# Substitutions in an antibody Fv against MinC

The target is the septum site-determining protein MinC from Rhodospirillales, possibly a single domain of it.

Target sequence: MPAAEPAPAATPPDFRGSGRNAMLVTQPVRSGSRIYAEGADLIIIGTVSSGAEVIADGNIHVYGALRGRAVAGANENPEARIFAMNFDPELIAIAGLYAVREGLHGAPIGRAVQARLDGDALHFEKL

Starting Fv: VH: QVQLVQSGAEVKKPGASVKVSCKAFGYTLGLDNIHWVRQAPGQGLEWVGWIDMVFGETNYAQKFQGRVTMTRDTSISTAYMELSRLRSDDTAVYYCARARYHQPTFRIWGQGTMVTVSS VL: DIQMTQSPSSVSASVGDRVTIACRASESINKYLNWYQQRPGKAPQLLIYAASKLQSGVPSRFSGSGSGTDFTLTINSLQPEDFATYYCQQGYSDPLTFGGGTKLEIK

Predicted structure:
């Protein structure tokens, strides 16, 4: 009988910290360039230009403007997320579900955003 | 399960064109490329090019530049390859194959379409 | 363009034998090499990708090794159904290219 314990809501969630390899890119990703972080997250310090493609098996973090194409969870990982400080992409994809610019209804274009899957749909949320 | 089904065999005269279709069933990813690979009778495999299903971008082997056109219709999950100004040495089985956007590994192949070019 | 040279062009072997097929790229392709099996009258089927990773459903008697320019497909304990032609293919850069093939004939 666990009557002596505080309410479970006072206990922090158990987020087991397991390291995931990350590819760090500290240069802008220019039009015509493609980066693939195989088996890893991708962290970009800079802009992903229109016509550039950034791909990761894990999460993608764009500390800068995302104007090109971003593909996270490229090996069918639906829990992958894409983060951008200035969200204005040509294409966003997670685990094979994608949206092009015309399909970004309600997304906060030009703002800091996380993209994730919610069931069978992409969801965009201000950070 | 993803399956690629191609249009039927074609017999053509030199100088004509042929358009081969490749329809995807169970295909849920729009990011994959459809590649075309041909095989002349008794010969090896030869890459023709690819088409990106999202934007319709293409890349063709230099040998086929100016004679091949790849298109797609996303509403019916179908890719097409049209080869013009046919010659007898274009006689081959033409395969479509699916590859992931970022790694061209041909995991899923169509059944092949025999194109025979003869006078 | 990256040329893929495959050897031997044919091999004749008995059931139970170990067969090795070589593939050499004209320049480094890292690990981006695939192996396919093609039975007569059928489309090719993927066996090995990324030089050494076994495709789902492929028997464990198949293995691949190598990186850079030199690659090997090995079939341990050859079975009657392994009678086929084998192709390597580089997935490193366009234009994608295939080896010339190795026809495996079973005595």
């Amino acid at each position: 009988m666990p009557a002596a314990e505080p309410a479970p809501a006072a206990t922090p969630p158990d987020f087991r910290g397991s390291g995931r390899n990350a590819m760090l890119v500290t240069q802008p990703v220019r039009s015509g360039s493609r980066i693939y972080a195989e088996g890893a997250d991708l962290i970009i310090i800079g802009t992903v230009s229109s016509g550039a493609e950034v791909i990761a098996d894990g999460n993608i973090h764009v500390y800068g403007a995302l104007r090109g194409r971003a593909v996270a969870g490229a090996n069918e990982n639906p829990e992958a997320r894409i983060f951008a400080m200035n969200f204005d992409p040509e294409l966003i994809a997670i685990a094979g579900l994608y949206a092009v610019r015309e399909g970004l209804h309600g997304a906060p274009i030009g703002r800091a955003v996380q993209a994730r899957l919610d069931g069978d749909a992409l969801h965009f949320e201000k950070l | 399960q993803v399956q690629l089904v191609q249009s039927g065999a074609e017999v053509k005269k030199p100088g004509a064109s042929v358009k081969v279709s490749c329809k995807a069933f169970g295909y849920t990813l729009g990011l994959d490329n459809i590649h075309w690979v041909r095989q002349a009778p008794g010969q090896g495999l030869e890459w023709v090019g690819w088409i990106d299903m999202v934007f319709g971008e293409t890349n063709y082997a230099q040998k086929f530049q100016g004679r091949v056109t790849m298109t797609r219709d996303t509403s019916i999950s179908t890719a097409y390859m049209e080869l013009s100004r046919l010659r007898s040495d274009d006689t081959a089985v033409y395969y479509c194959a699916r590859a992931r956007y970022h790694q061209p590994t041909f995991r899923i192949w169509g059944q092949g379409t025999m194109v025979t070019v003869s006078s | 363009d990256i040329q893929m040279t495959q050897s031997p062009s044919s091999v004749s072997a008995s059931v139970g034998d170990r067969v090795t097929i070589a593939c050499r790229a004209s320049e480094s392709i890292n690990k981006y090499l695939n192996w396919y099996q093609q039975r007569p009258g059928k489309a090719p089927q993927l066996l090995i990708y990324a030089a050494s990773k076994l495709q789902s459903g492929v028997p464990s008697r198949f293995s691949g090794s190598g990186s850079g320019t030199d690659f090997t497909l090995t079939i341990n304990s050859l079975q009657p159904e392994d009678f086929a032609t084998y192709y390597c293919q580089q997935g490193y850069s366009d234009p994608l290219t295939f080896g010339g093939g190795t026809k495996l004939e079973i005595k």

The site lies mostly on strands, where Tyr36, Ile55, Val71, Leu91, Ala93, Tyr98 and Val100 offer packing surface beside charged Arg34, Glu38, Glu53 and Arg69. Binder residues carry H: (heavy) or L: (light) and are numbered sequentially along each chain; target residues have no prefix. All structures and outcomes here are computed predictions about the interface, not measurements.

## H:F55L+H:R100K+H:Q103D+H:P104N

Q: What follows from shrinking a CDR-H2 aromatic while altering CDR-H3?

A: The mutant greatly underperforms the starting design in silico. Originally, H:Phe55 rests against Arg69, Leu91 and Val100, and H:Arg100 forms a salt bridge with Glu76. The mutant cannot be placed reliably, so its contacts are unknown.

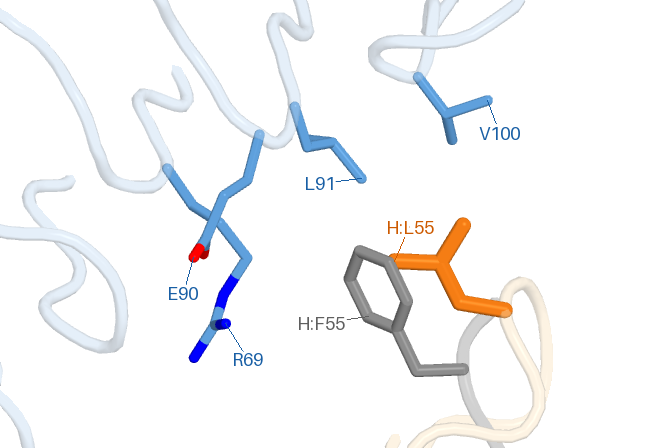
H:F55L near Arg69, Leu91 and Val100, with the old side chain gray, the new one orange and target residues blue. Each close-up shows one of several predicted models, with close polar atoms joined by dashes; the description keeps to bonds found in a majority of the models.

## H:F55L

Q: How does this leucine fare alone?

A: It also underperforms by a wide margin in silico. No dependable pose emerges, suggesting that the starting design needs the broad ring against Arg69, Leu91 and Val100.

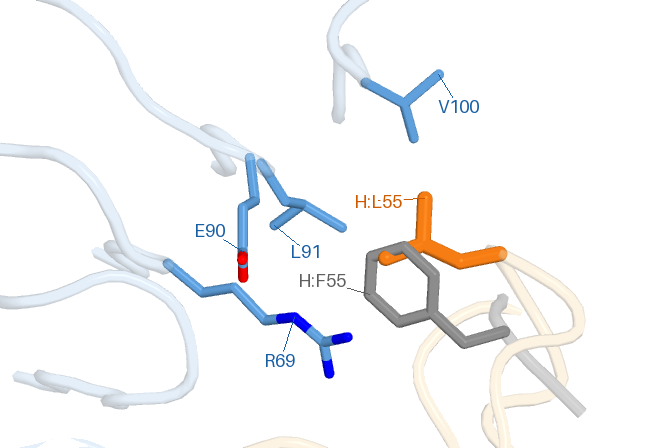
H:F55L beside Arg69, Glu90, Leu91 and Val100.

## H:V54P

Q: What does a rigid proline do in CDR-H2?

A: It performs about level in silico and is not kept. H:Pro54 retains valine's contact with Tyr98 and adds Leu91, while H:Leu31 gains a backbone hydrogen bond to Gly96. These additions bring no evident advantage.

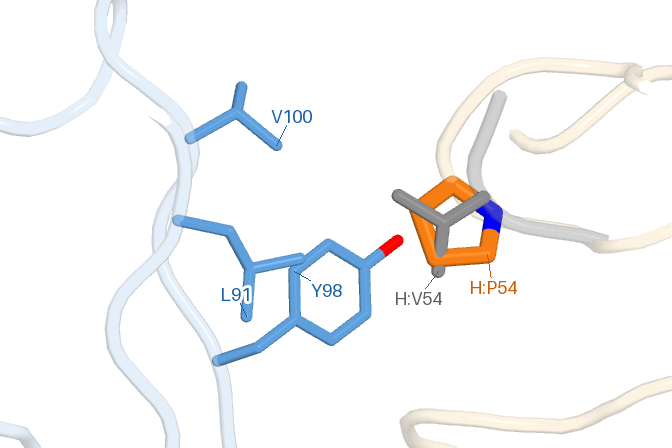
H:V54P beside Leu91, Tyr98 and Val100.

## H:V54A+H:H102A+L:K53R

Q: What if two contact residues become alanine and a lysine becomes arginine?

A: In silico, the mutant badly underperforms the start. Its placement is uncertain, but alanine cannot reproduce H:His102's hydrogen bond to Tyr36 together with its packing against Tyr36, Ile55 and Ala74. Trimming H:Val54 beside Tyr98, or changing L:Lys53 near Glu38, may contribute.

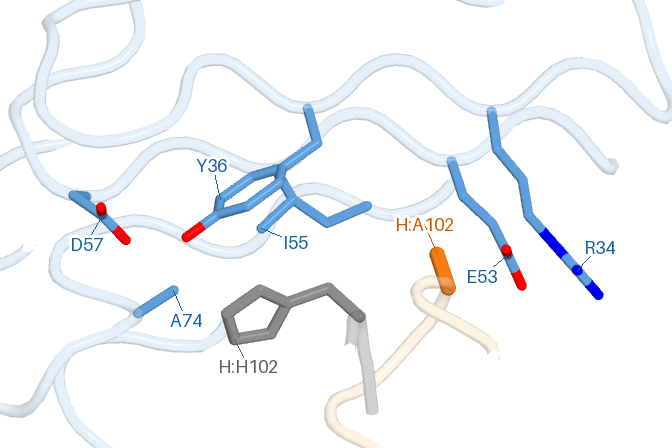
H:H102A near Tyr36, Ile55 and Ala74.

## H:L29F+H:F55M+H:Y101W

Q: How does rearranging the aromatics across the heavy-chain loops turn out?

A: This mutant underperforms in silico, with no trustworthy pose. The original H:Tyr101 hydrogen-bonds to Glu53 and, through backbone, to Arg34, while lying against Ile55. Tryptophan may fit poorly, though the H:Phe55 ring also disappears and peripheral H:Leu29 grows.

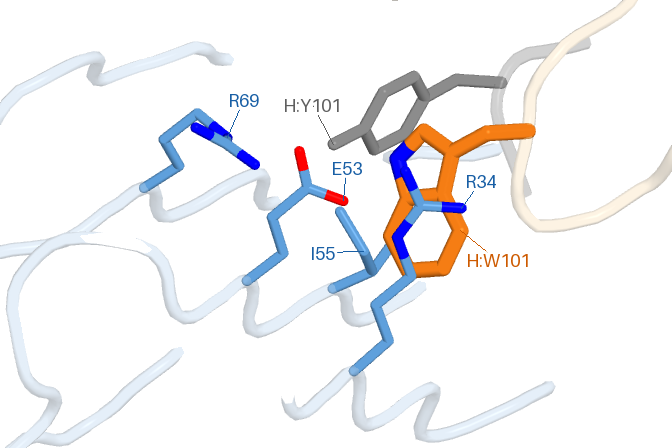
H:Y101W among Arg34, Glu53, Ile55 and Arg69.

## H:G30A+H:R100H+H:Y101N+H:Q103Y

Q: What happens when CDR-H3 is reworked and a CDR-H1 glycine becomes alanine?

A: It underperforms severely in silico. The new contacts are unresolved; histidine probably weakens the pairing with Glu76, and asparagine lacks tyrosine's reach toward Glu53.

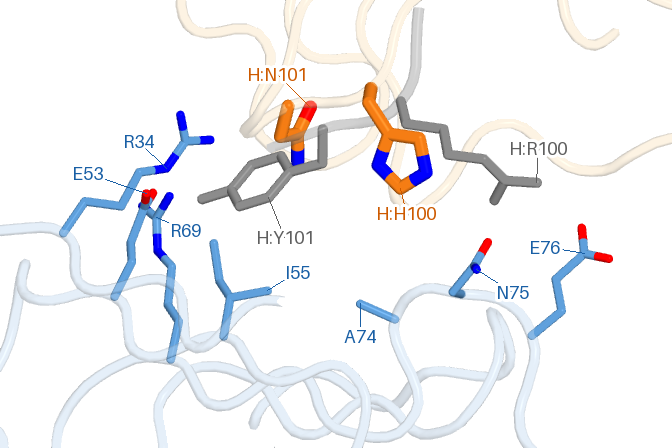
H:Y101N+H:R100H overlaid on the earlier pose, near Glu53, Ile55 and Glu76.

## H:L31E+H:E57D+H:Y101Q

Q: What comes of two more polar side chains and a shorter acid?

A: The result is a large underperformance in silico, without a settled pose. H:Leu31 normally sits against Val71, Leu91 and Ala93, where burying a charge is likely costly. Glutamine also removes the ring beside Ile55, and H:Glu57, Arg69's salt-bridge partner, is shortened.

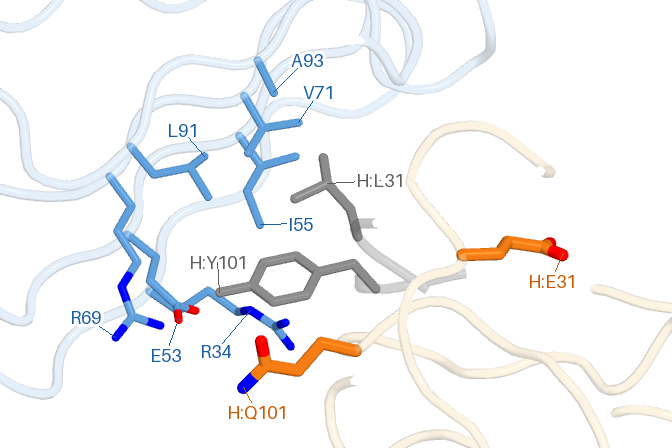
H:Y101Q+H:L31E overlaid on the earlier pose, near Glu53, Val71, Leu91 and Ala93.

## H:G30V+H:F55E+H:Y101E

Q: How do glutamates fare in place of two aromatics, alongside valine for glycine?

A: The mutant underperforms heavily in silico and has no clear placement. Plausibly, it loses ring packing on Leu91 and Ile55 while bringing a repelling charge toward Glu53.

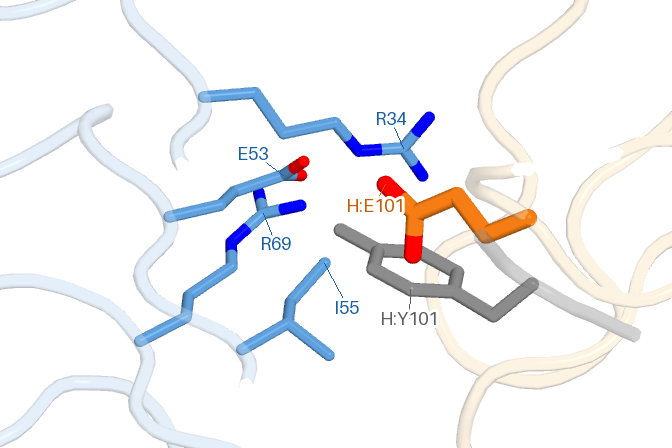
H:Y101E overlaid on the earlier pose, near Arg34, Glu53 and Ile55.

## H:R100S+H:Y101W+L:K31F+L:K53R

Q: What if tryptophan arrives with substitutions at three basic residues?

A: The combination underperforms in silico. Its geometry is uncertain, but serine and phenylalanine cannot preserve the salt bridges from H:Arg100 to Glu76 and L:Lys31 to Glu38. Tryptophan's share cannot be separated.

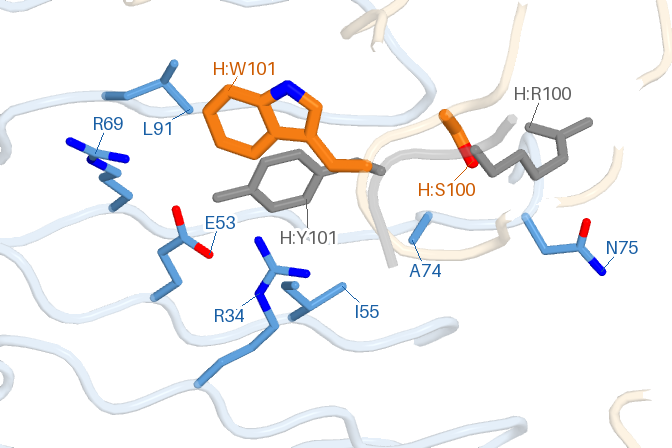
H:Y101W+H:R100S near Glu53, Ile55, Ala74 and Asn75.

## H:E57D+H:Y101L+L:K31Y

Q: How does leucine serve at H:101, with a shorter acid and a light-chain tyrosine?

A: This set greatly underperforms in silico, yielding no reliable structure. Leucine's side chain cannot hydrogen-bond to Glu53, and tyrosine cannot form a salt bridge with Glu38; either loss could matter.

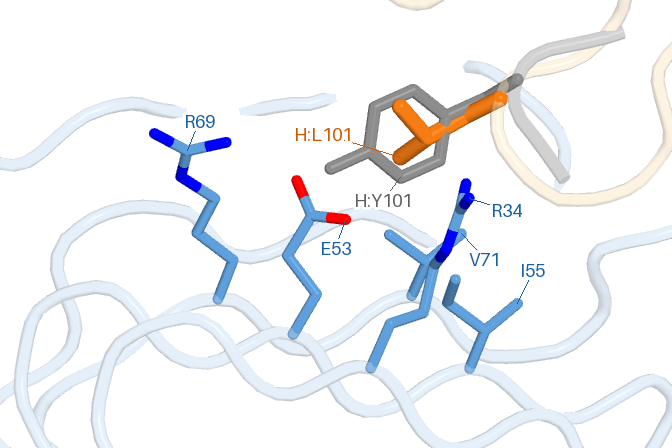
H:Y101L near Glu53, Ile55 and Val71.

## H:L29M+H:Y101E+H:Q103Y+L:Y32R

Q: What if glutamate at H:101 accompanies three substitutions at the rim?

A: The mutant underperforms in silico, and its pose is unresolved. The original rim residues only graze the target, so replacing H:Tyr101 with an acid beside Glu53 is the likeliest cause.

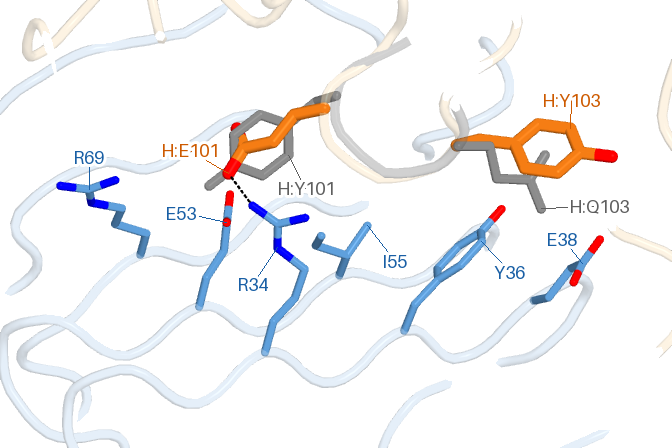
H:Y101E+H:Q103Y near Tyr36, Glu38, Glu53 and Ile55.

## H:Y101F

Q: What does removing just the tyrosine hydroxyl do?

A: Phenylalanine underperforms in silico, so the start remains the best design so far. The ring survives, yet the pose becomes uncertain, suggesting that the hydrogen bond to Glu53 matters.

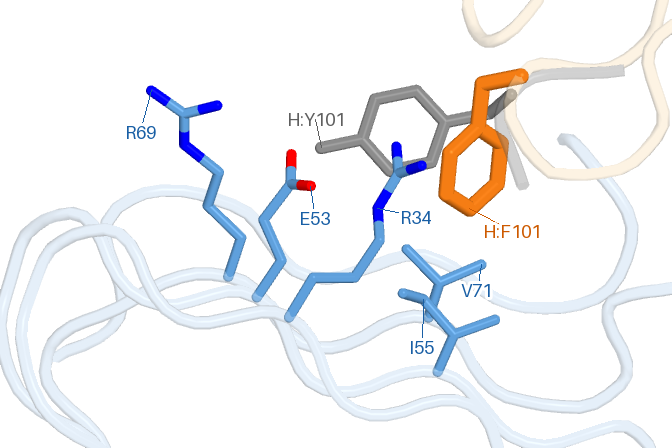
H:Y101F near Glu53, Ile55 and Arg69.

## H:V54P+H:R100K+H:Q103D

Q: How does the proline fare with lysine and aspartate in CDR-H3?

A: The mutant outperforms the start in silico and becomes the best design so far. H:Pro54 adds Leu91 to its Tyr98 contact, and H:Leu31 gains packing and a backbone hydrogen bond with Gly96. H:Lys100 touches Glu76 without arginine's salt bridge and hydrogen-bonds to Asn75. H:Asp103 gives up glutamine's faint contact with Tyr36 and Glu38. Proline alone is neutral, so the gain seems to require at least one CDR-H3 substitution.

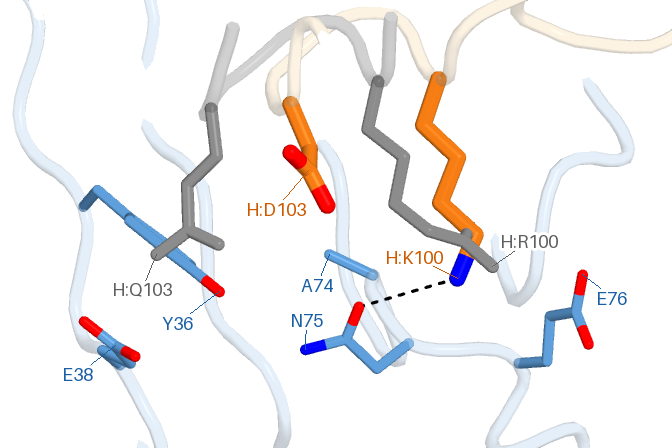
H:R100K+H:Q103D near Tyr36, Glu38, Asn75 and Glu76.

## H:D52R

Q: What does reversing a CDR-H2 charge do?

A: Arginine outperforms the best design so far in silico and is carried forward. H:Asp52 has no lasting target contact, whereas the longer H:Arg52 forms a salt bridge with Glu53, apparently outweighing its closeness to Arg34 and Arg69. H:Tyr101 gains contact with Val71 and H:His102 hydrogen-bonds to Tyr36, while H:Lys100 loses its bond to Asn75.

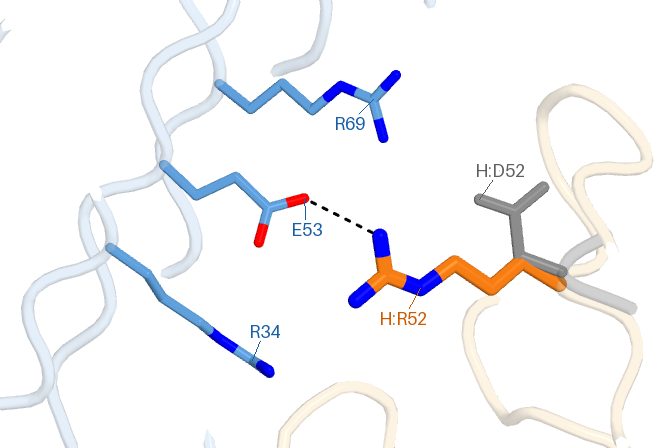
H:D52R beside Arg34, Glu53 and Arg69.

## H:L31M+H:R52A+H:P54Y+H:F55V

Q: What follows from reshaping four contacts in CDR-H1 and CDR-H2?

A: In silico, this sharply underperforms the best design so far. No pose is dependable, but alanine forfeits the Glu53 salt bridge, and the other substitutions may disturb packing around Leu91 and Tyr98.

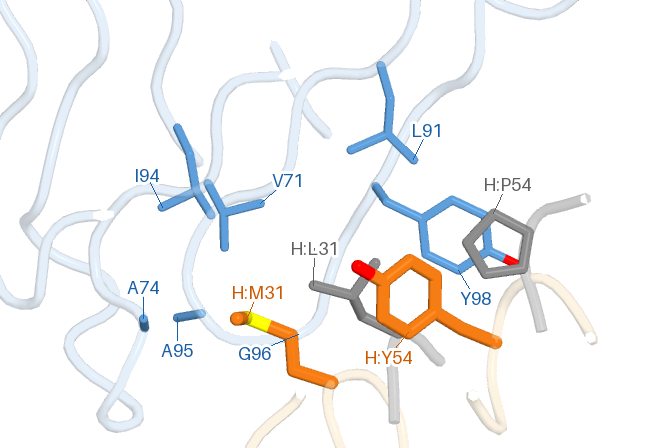
H:L31M+H:P54Y near Val71, Leu91, Gly96 and Tyr98.

## H:F55L+H:E57D+H:F106L+L:D94L

Q: How does leucine at H:55 fare now, with a shorter acid and two leucines away from the target?

A: The mutant outperforms the best design so far in silico, and all four substitutions are kept. H:Leu55 retains Arg69 and Val100 but loses Leu91, and H:Asp57 preserves the Arg69 salt bridge. Positions H:106 and L:94 make no stable target contact before or after.

H:Tyr101 now reaches Leu91, and H:His102 trades its Tyr36 hydrogen bond for a backbone one with Arg34. H:Pro54 loses Leu91 and H:Lys100 loses Glu76. These exchanges do not clearly explain the gain, but the cost of H:F55L seems to depend on its surroundings.

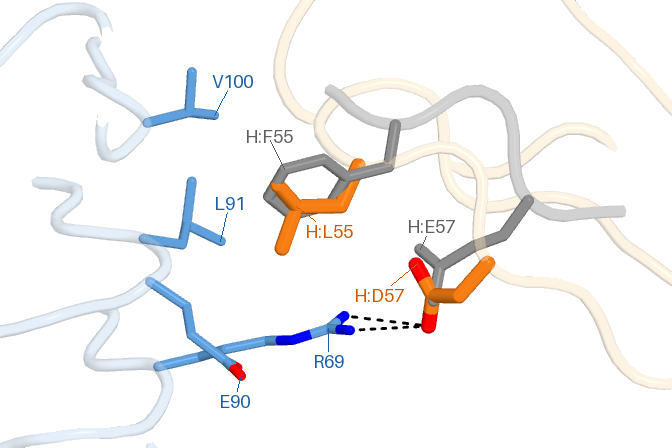
H:F55L+H:E57D near Arg69, Leu91 and Val100.

## H:G30Q+H:L31Y+H:R52W

Q: What do bulkier residues do in CDR-H1 and CDR-H2?

A: They underperform the best design so far by a large margin in silico. The new contacts are unknown; tyrosine may crowd H:Leu31's place against Ala93, Gly96 and Tyr98, and tryptophan lacks the charge to pair with Glu53.

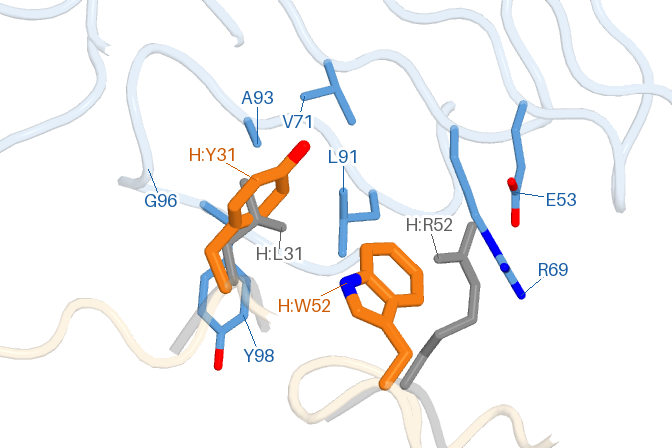
H:L31Y+H:R52W near Glu53, Ala93, Gly96 and Tyr98.

## The overall best and what MinC wants

The best design carries H:D52R+H:V54P+H:F55L+H:E57D+H:R100K+H:Q103D+H:F106L+L:D94L. It far outperforms the start in silico, with a confidently predicted interface.

Final Fv: VH: QVQLVQSGAEVKKPGASVKVSCKAFGYTLGLDNIHWVRQAPGQGLEWVGWIRMPLGDTNYAQKFQGRVTMTRDTSISTAYMELSRLRSDDTAVYYCARAKYHDPTLRIWGQGTMVTVSS VL: DIQMTQSPSSVSASVGDRVTIACRASESINKYLNWYQQRPGKAPQLLIYAASKLQSGVPSRFSGSGSGTDFTLTINSLQPEDFATYYCQQGYSLPLTFGGGTKLEIK

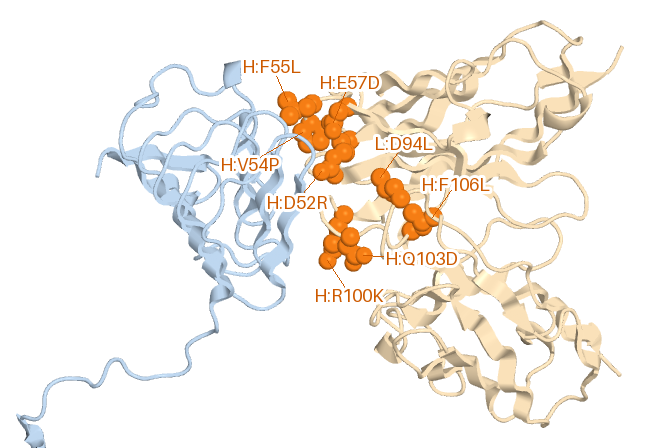
The final complex, with MinC pale blue, the binder pale orange and substituted side chains as orange spheres.

The predictions favor tyrosine at H:101, hydrogen-bonding to Glu53 and Arg69 while packing against Val71 and Leu91. Every mutant replacing it underperforms, although only phenylalanine is tested alone. Beside it, H:His102 covers Tyr36, Ile55 and Ala74 and bonds to Arg34 and Asn75.

They also favor complementary charges: H:Arg52 at Glu53, an acid at H:57 facing Arg69, and L:Lys31 at Glu38, supported by a hydrogen bond from L:Tyr32. Moderate-sized nonpolar residues suit the remaining surface, with H:Leu31 on Ala93, H:Pro54 on Tyr98 and H:Leu55 on Val100, though that last leucine succeeds only in the final combination.

The modelled results argue against losing the H:101 hydroxyl or shrinking H:Phe55 alone in the starting design. Less directly, since these substitutions come in groups, they discourage charge or bulk at H:31, truncating H:His102, and removing the salt bridges to Glu53 and Glu38.